User: On the target, one arginine faces two acids of the binder at once. The target is the lipoprotein LppV from Mycobacteriaceae, perhaps only one domain of it, and the binder is a nanobody.
Target, LppV: MTTTRALAALLATAALVIAGCNGGGGADGASGAGQDKPESPITNEDVPAMDIADLPDIEATRAQMIDLIERVRGEVSRLVPASAPWEWRREESRAGCERNGRQGVALYFAKLTSPHSFTDQEWNLALPAVQRLAAEAGLTSDTAMQNSAGAHDVRFTSDDGRELMFGSIEASLITGTIACRLSPGDKTP
Starting nanobody: QVQLQESGGGLVQPGGSLRLSCAASGFFFYGYDMRWYRQAPGEEREFVAFISENGIYTNYADSVKGRFTISRDNGKNTLYLQMNSLKPEDTAVYFCVAQDDLYTPSWGQGTQVTVSS

Computed backbone of the complex, before any changes:
């Protein structure tokens, strides 16, 4: 069994969402799921720590994060050749948000996946390189979400609401999120 | 291995509130759609609520819509169910469920919610 299949199954759960929504009014929420959606924490509500009017907009921040994710993929592929190739799965998603009294957009990247499960030796080699790349991009806080033999999952964050996730369990995953930012049309010069 | 541990159940009077939590490990929580189910004694398990992996899409059984709120904190690998305006018919064991569409769902052990005066 490869991790690509497991991750693909996770991503295909969106289809189960549609099928699992047969309890009355649920089926009509797929495209506009936020119509009767309670305010779920989509990103950490403590971030961004600063006024989003003073931050790059969602598109500029997306470009920064895609660059980071691709640099991480490249360096991890170099250090752990067995992890290549990596494959994007699921869809990037956006949701409306409010911050500092302003309407904005939060973004959830697609999942960059590898079927390779890192050995602890491979993980110990790759993790410091990912930490360095994340820190160079300003994601200087990191938290091990899971850290046991064969199960590693680390989250890198910044006060401006960018997140990078890197993990290896039965498969490996690179992904990220952007907390609330303004759309380009809403930024005042 | 997928591990799901529910907590926060208990005894509450009608009209009361409880918040259930489900701590997750052994899988990429932020990559899984999550559900709450419940089972009253002698009944089949019943869907309660759904939340997509990124928290954007939610859905509820008609019997709980407007009273229950599902949420998740992917930074803490935790799923929540806020239950307000509880009724005696909400009495059940509540399970969190992680589902991969190719494999059998993974279920927690459940937490008992009892609503009685």
Which arginine is it, and what surrounds it?

Advisor: It is the target's R90, on a strand. The binder's D33, in CDR1, and E53, in CDR2, both form salt bridges with it, and E53 also reaches the target's K111. Beside this charged patch, the binder's CDR1 lies over a greasier one: F28 packs against D153, G167, S168, I169 and L173, while Y30 packs on D153, M165, L173 and T175 and hydrogen-bonds to D153. The backbones of G26 and F27 hydrogen-bond to Q146. In CDR2, N54 hydrogen-bonds to S93 and packs on Y108, and I56 packs on S93, A95 and Y108. Numbers simply count along each chain, not by an antibody scheme. Every structure and every binding outcome discussed here is computed; none is measured.

User: Start with E53, then. Would the E53Y variant be predicted to bind the target less well than the running best, which for now is the starting design?

Advisor: No, it is predicted to bind about as well, so the running best stays as it is. E53 packs on R90 and forms salt bridges with R90 and K111. Y53 keeps only the packing on R90. The pose shifts, and the backbone of the binder's G31 picks up a hydrogen bond to K111, which may help offset the lost charge pairing.

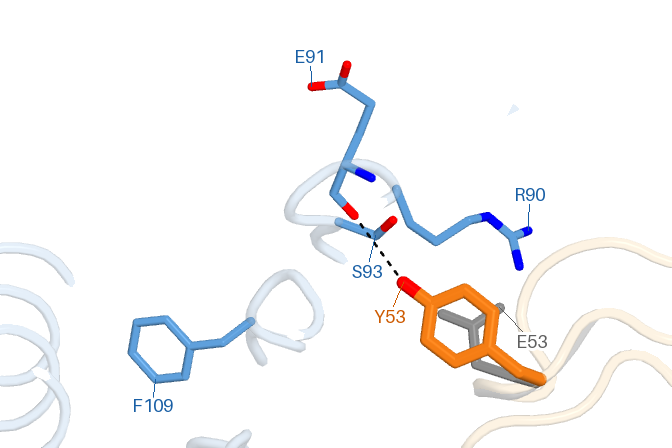
E53Y in CDR2, with the old side chain in gray, the new one in orange and target residues R90, E91, S93 and F109 in blue. Throughout, dashed lines are the polar contacts of just the one model drawn; only those that persist from model to model count as bonds in the text.

User: Is the R35I+Y57W variant worse at binding the target than the running best, by prediction? R35 is at the end of CDR1 and Y57 is in CDR2.

Advisor: No, it is predicted to be equivalent, and the starting design remains the running best. Neither R35 nor Y57 has a lasting contact with the target, and neither do I35 and W57, although the pose shifts a little. A likely reading is that these side chains sit outside the working interface. Because the two edits come together, though, small opposing effects could be hidden.

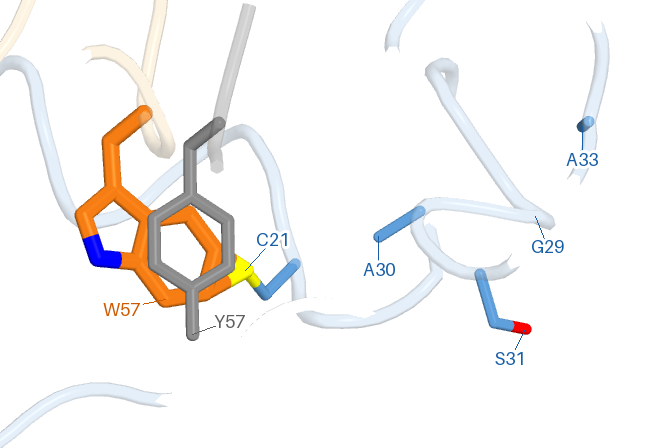
Y57W in CDR2, shown with target residues C21, G29, A30, S31 and A33.

User: Consider L102M, in CDR3. Is it predicted to raise, lower, or preserve binding to the target?

Advisor: It is predicted to preserve it, so nothing is carried forward. L102 has no stable contact with the target. M102 does gain one, packing on R89, and in the shifted pose the binder's F28 also reaches S172. Methionine and leucine are both greasy and similar in size, which probably makes this a mild swap. The extra contacts bring no predicted gain, a reminder that counting contacts is not the same as ranking binders.

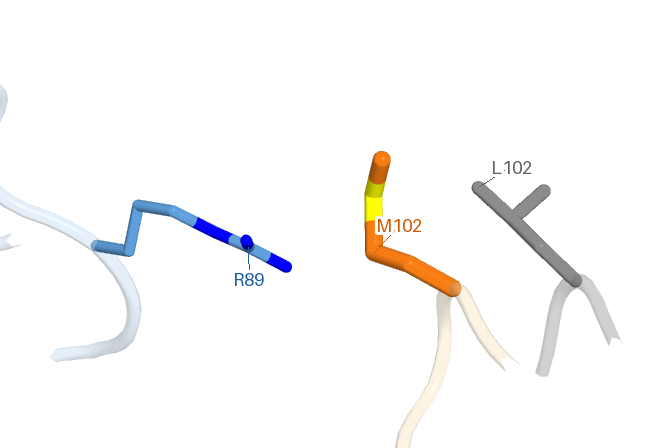
L102M in CDR3, shown with target residue R89.

User: Back to CDR1, where Y30 sits against D153. Would the Y30D variant be predicted to bind less well than the running best?

Advisor: Yes, much less well, and the running best is unchanged. Y30 packs its ring on D153, M165, L173 and T175 and hydrogen-bonds to D153. With D30 the model finds no arrangement it trusts, so there are no new contacts to interpret. The probable reason is charge: a small acid gives up the aromatic packing and places a negative group near the target's own acid.

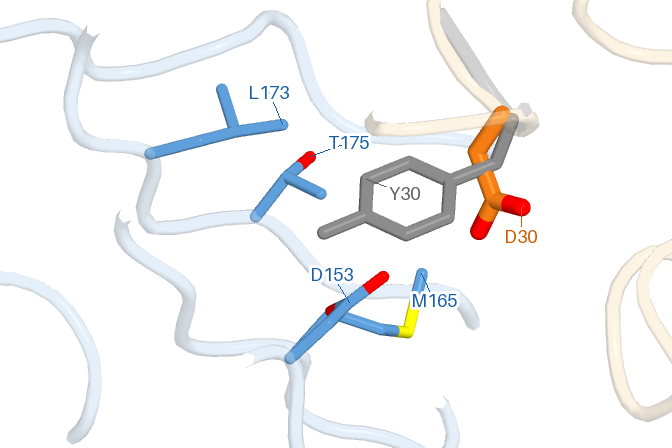
Y30D in CDR1, shown with target residues D153, M165, L173 and T175.

User: Is the D100Y variant, in CDR3, predicted to be worse at binding the target than the running best?

Advisor: Yes, it is predicted to be far worse, and the starting design stays in place. The contacts do not explain this. D100 has no consistent partner on the target, and the model is not sure how the Y100 variant would dock. One tentative inference is that the loop loses a negative charge that suits a target site rich in arginine.

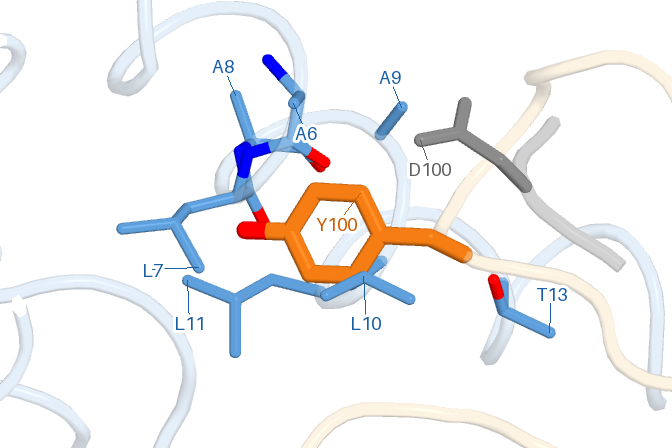
D100Y in CDR3, shown with target residues A6, L7, A8, A9, L10, L11 and T13.

User: Consider I56E, in CDR2. Is it predicted to raise, lower, or preserve binding to the target?

Advisor: It is predicted to lower it, by a large margin, so I56 stays. I56 packs on S93, A95 and Y108, a mostly uncharged patch of the target. For E56 the model offers no dependable pose. The likely problem is polarity: a charged side chain pays a cost for leaving water and gives little greasy packing in return.

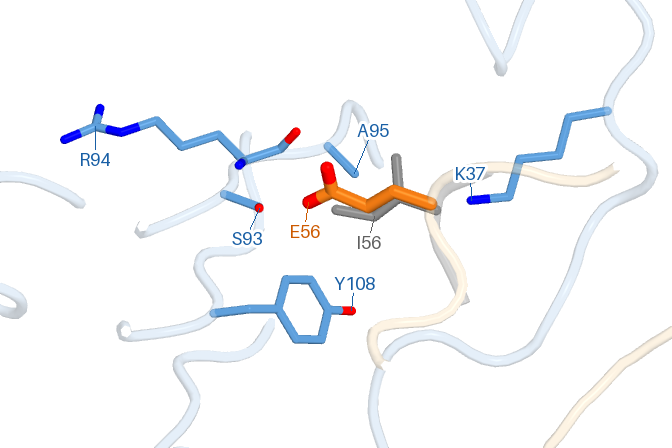
I56E in CDR2, shown with target residues K37, S93, R94, A95 and Y108.

User: Next to D100 is D101. Would the D101V variant be predicted to bind the target less well than the running best?

Advisor: Yes, far less well, and the running best does not move. As with D100, the aspartate touches nothing on the target for long, and V101 leaves the model without a reliable pose. The contacts give no cause. Loss of an acid is again a possible reason, since valine is uncharged, but that remains a guess.

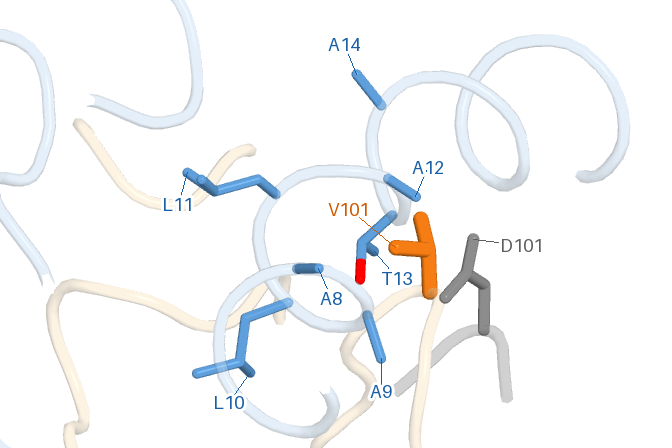
D101V in CDR3, shown with target residues A8, A9, L10, L11, A12, T13 and A14.

User: Is the F50I+E53S variant predicted to be worse at binding the target than the running best? Both positions are in CDR2.

Advisor: Yes, it is predicted to be far worse, and neither edit is kept. F50 has no firm contact with the target, while E53 packs on R90 and pairs with R90 and K111. No trustworthy pose emerges for the variant. Serine is too small and too neutral to replace those E53 contacts, which may contribute, but F50I changes at the same time and the blame cannot be divided.

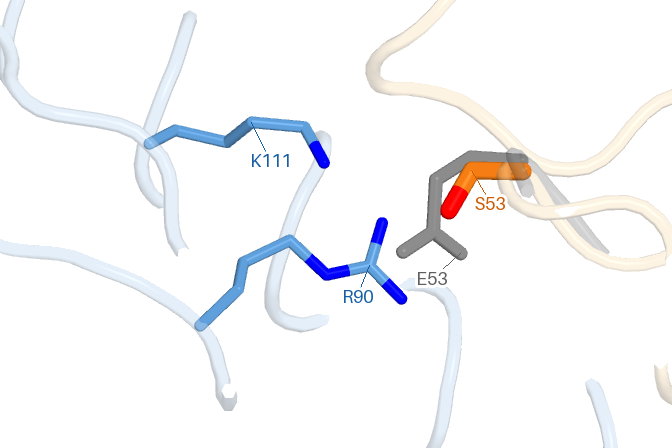
E53S in CDR2, shown with target residues R90 and K111.

User: Consider Y32R, in CDR1 beside D33. Is it predicted to raise, lower, or preserve binding to the target?

Advisor: It is predicted to raise it, and Y32R is carried forward into a new running best. Y32 has no lasting contact with the target, and R32 only grazes R90. The pose shifts and F28 gains packing on S172, but the L102M variant gains that contact too, without a predicted benefit. The contacts therefore don't account for the improvement, least of all with two arginines near each other.

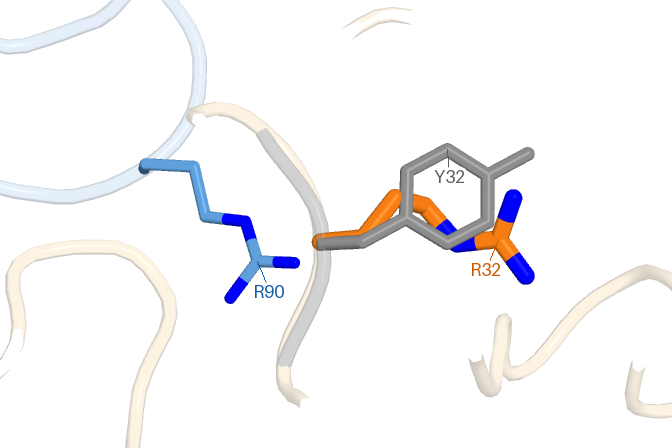
Y32R in CDR1, shown with target residue R90.

User: With R32 in place, return to E53. Would the E53K variant be predicted to bind the target less well than the running best?

Advisor: Yes, far less well, so E53 stays. In this running best, E53 packs on R90 and forms a salt bridge with K111. K53 yields no pose the model can stand behind. The likely reason is repulsion, because lysine puts a positive charge where the target already presents R90 and K111. The neutral Y53 removes the attraction without adding that clash of charges.

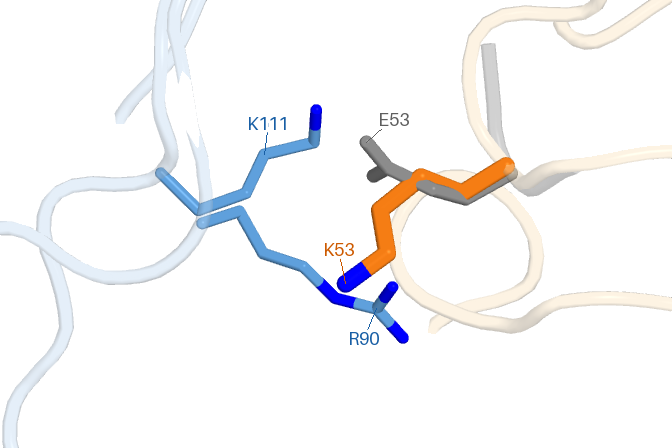
E53K in CDR2, shown with target residues R90 and K111.

User: Is the F28I+R32T variant predicted to be worse at binding the target than the running best? Both edits fall in CDR1.

Advisor: No, it is predicted to be better, and both edits are carried forward. F28 packs widely, on D153, G167, S168, I169, A171, S172 and L173, whereas I28 keeps only I169 and L173. R32 brushes R90, and T32 brushes L10. I56 also loses its packing on A95. Fewer contacts with a better predicted outcome is not something the contact pattern explains. Isoleucine does at least keep a greasy side chain against I169 and L173. The gain belongs to the pair, as neither edit is tested alone.

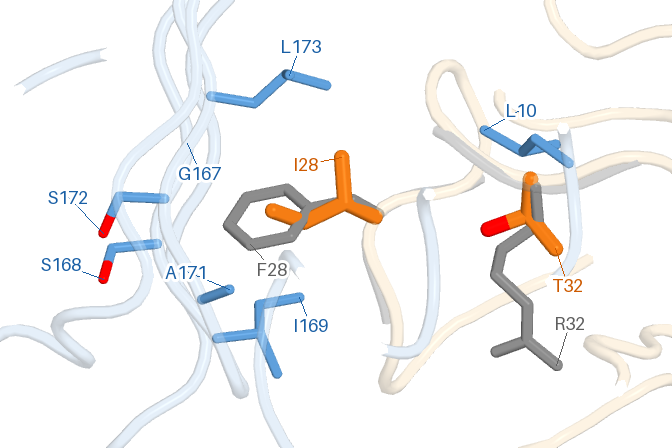
F28I+R32T in CDR1, shown with target residues L10, G167, S168, I169, A171, S172 and L173.

User: Consider I56L, in CDR2. Is it predicted to raise, lower, or preserve binding to the target?

Advisor: It is predicted to raise it, and L56 joins the running best. I56 now packs on K37, S93 and Y108, and L56 keeps S93 and Y108 as the pose shifts. Leucine is as greasy as isoleucine but differently branched, so it may simply fit this patch better, though the contact changes alone do not show why.

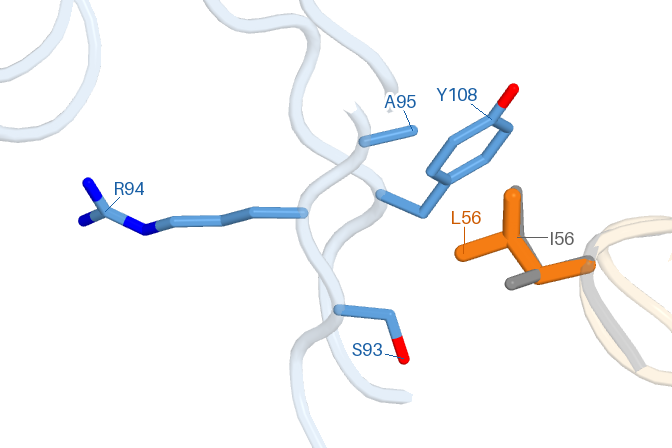
I56L in CDR2, shown with target residues S93, R94, A95 and Y108.

User: Would the Y30W variant, back in CDR1, be predicted to bind the target less well than the running best?

Advisor: No, about as well, so Y30 stays for now. Y30 packs on D153, M165, L173 and T175 and hydrogen-bonds to D153. W30 keeps all of that and adds packing on F166. Elsewhere, the side chain of the binder's T58 gains a hydrogen bond to the backbone of D36. Tryptophan is also a large aromatic able to hydrogen-bond, which probably explains why it can stand in for tyrosine.

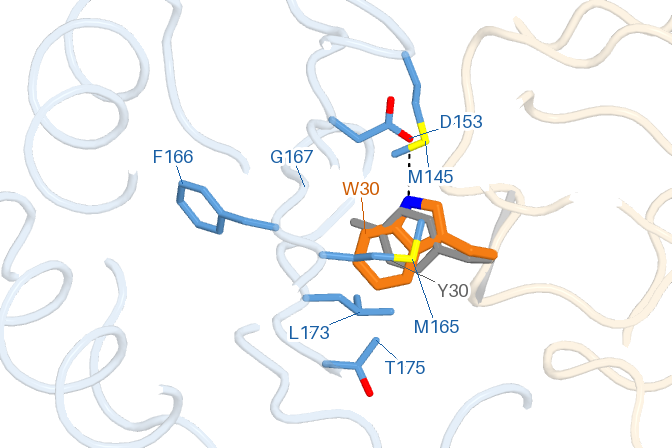
Y30W in CDR1, shown with target residues M145, D153, M165, F166, G167, L173 and T175.

User: Is the Y30W+S52D variant predicted to be worse at binding the target than the running best? S52 is in CDR2, just before E53.

Advisor: No, it is predicted to be better, and both edits are carried forward. W30 holds its hydrogen bond to D153 and packs on K111, D153, M165, F166, G167, L173 and T175, more than Y30 does, in a different pose. Neither S52 nor D52 has a steady contact with the target. Since Y30W alone is predicted to change little, the added S52D seems to make the difference in this setting. Its negative charge may favor the basic patch from a distance, but S52D is never tried without W30.

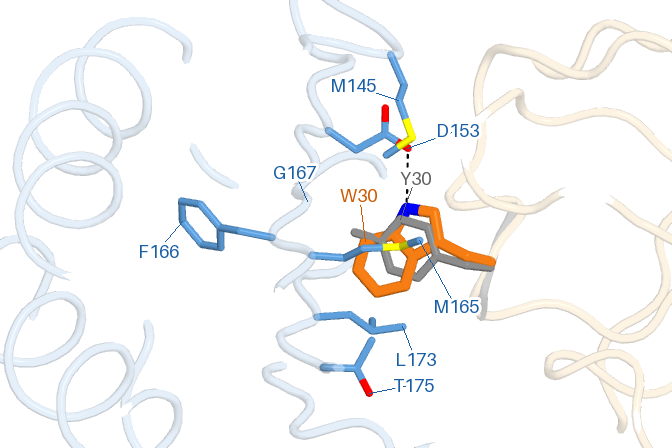
Y30W, from the variant that also carries S52D, shown with target residues M145, D153, M165, F166, G167, L173 and T175.

User: Consider F27L+D33E, both in CDR1. Is it predicted to raise, lower, or preserve binding to the target?

Advisor: It is predicted to lower it, so F27 and D33 stay. L27 keeps the backbone hydrogen bond to Q146 that F27 makes. D33 forms a salt bridge with R90, but E33 loses it and only skims L10, in a different pose. Glutamate has the same charge and a longer side chain, so length may be what spoils the pairing. F27L could still contribute, since the two edits are not separated.

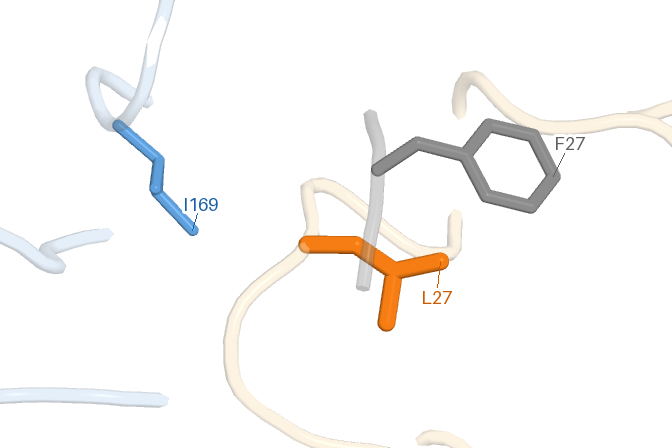
F27L in CDR1, shown with target residue I169.

User: Which design is the overall best, then, and what does it look like?

Advisor: It is the Y30W+S52D variant, which also carries F28I, Y32T and I56L relative to the start. It is predicted to bind far better than the starting design, with a confident modelled interface.
Final nanobody: QVQLQESGGGLVQPGGSLRLSCAASGFIFWGTDMRWYRQAPGEEREFVAFIDENGLYTNYADSVKGRFTISRDNGKNTLYLQMNSLKPEDTAVYFCVAQDDLYTPSWGQGTQVTVSS

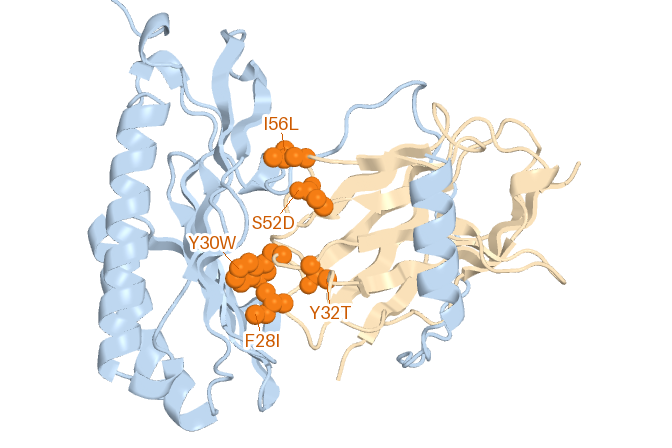
The whole final complex, with the target in pale blue, the binder in pale orange and the side chains that differ from the start as orange spheres.

User: What does this target want from a binder?

Advisor: The predictions favor acids facing the basic patch. In the final model, E53 pairs with R89, R90 and K111, and D33 pairs with R90. At 53, lysine is the clear thing to avoid; tyrosine is tolerated in the starting design, so the acid is helpful rather than strictly essential. At 33, aspartate is the safer choice, though glutamate is tested only alongside F27L.

Position 30 favors a large aromatic that can hydrogen-bond to D153 and pack on M165, L173 and T175. Tyrosine and tryptophan both serve, and aspartate does not. Position 56 favors a greasy, medium-sized side chain against Y108, with leucine ahead of isoleucine and glutamate to be avoided. At 28, isoleucine is a sound greasy choice, but its benefit is tied to R32T. The backbones of G26 and F27 hold Q146 throughout.

Some positions matter in ways the contacts do not show. The predictions favor keeping D100 and D101, and they favor aspartate at 52 alongside W30. Position 32 accepts quite different side chains, so it looks like a place to explore rather than an anchor.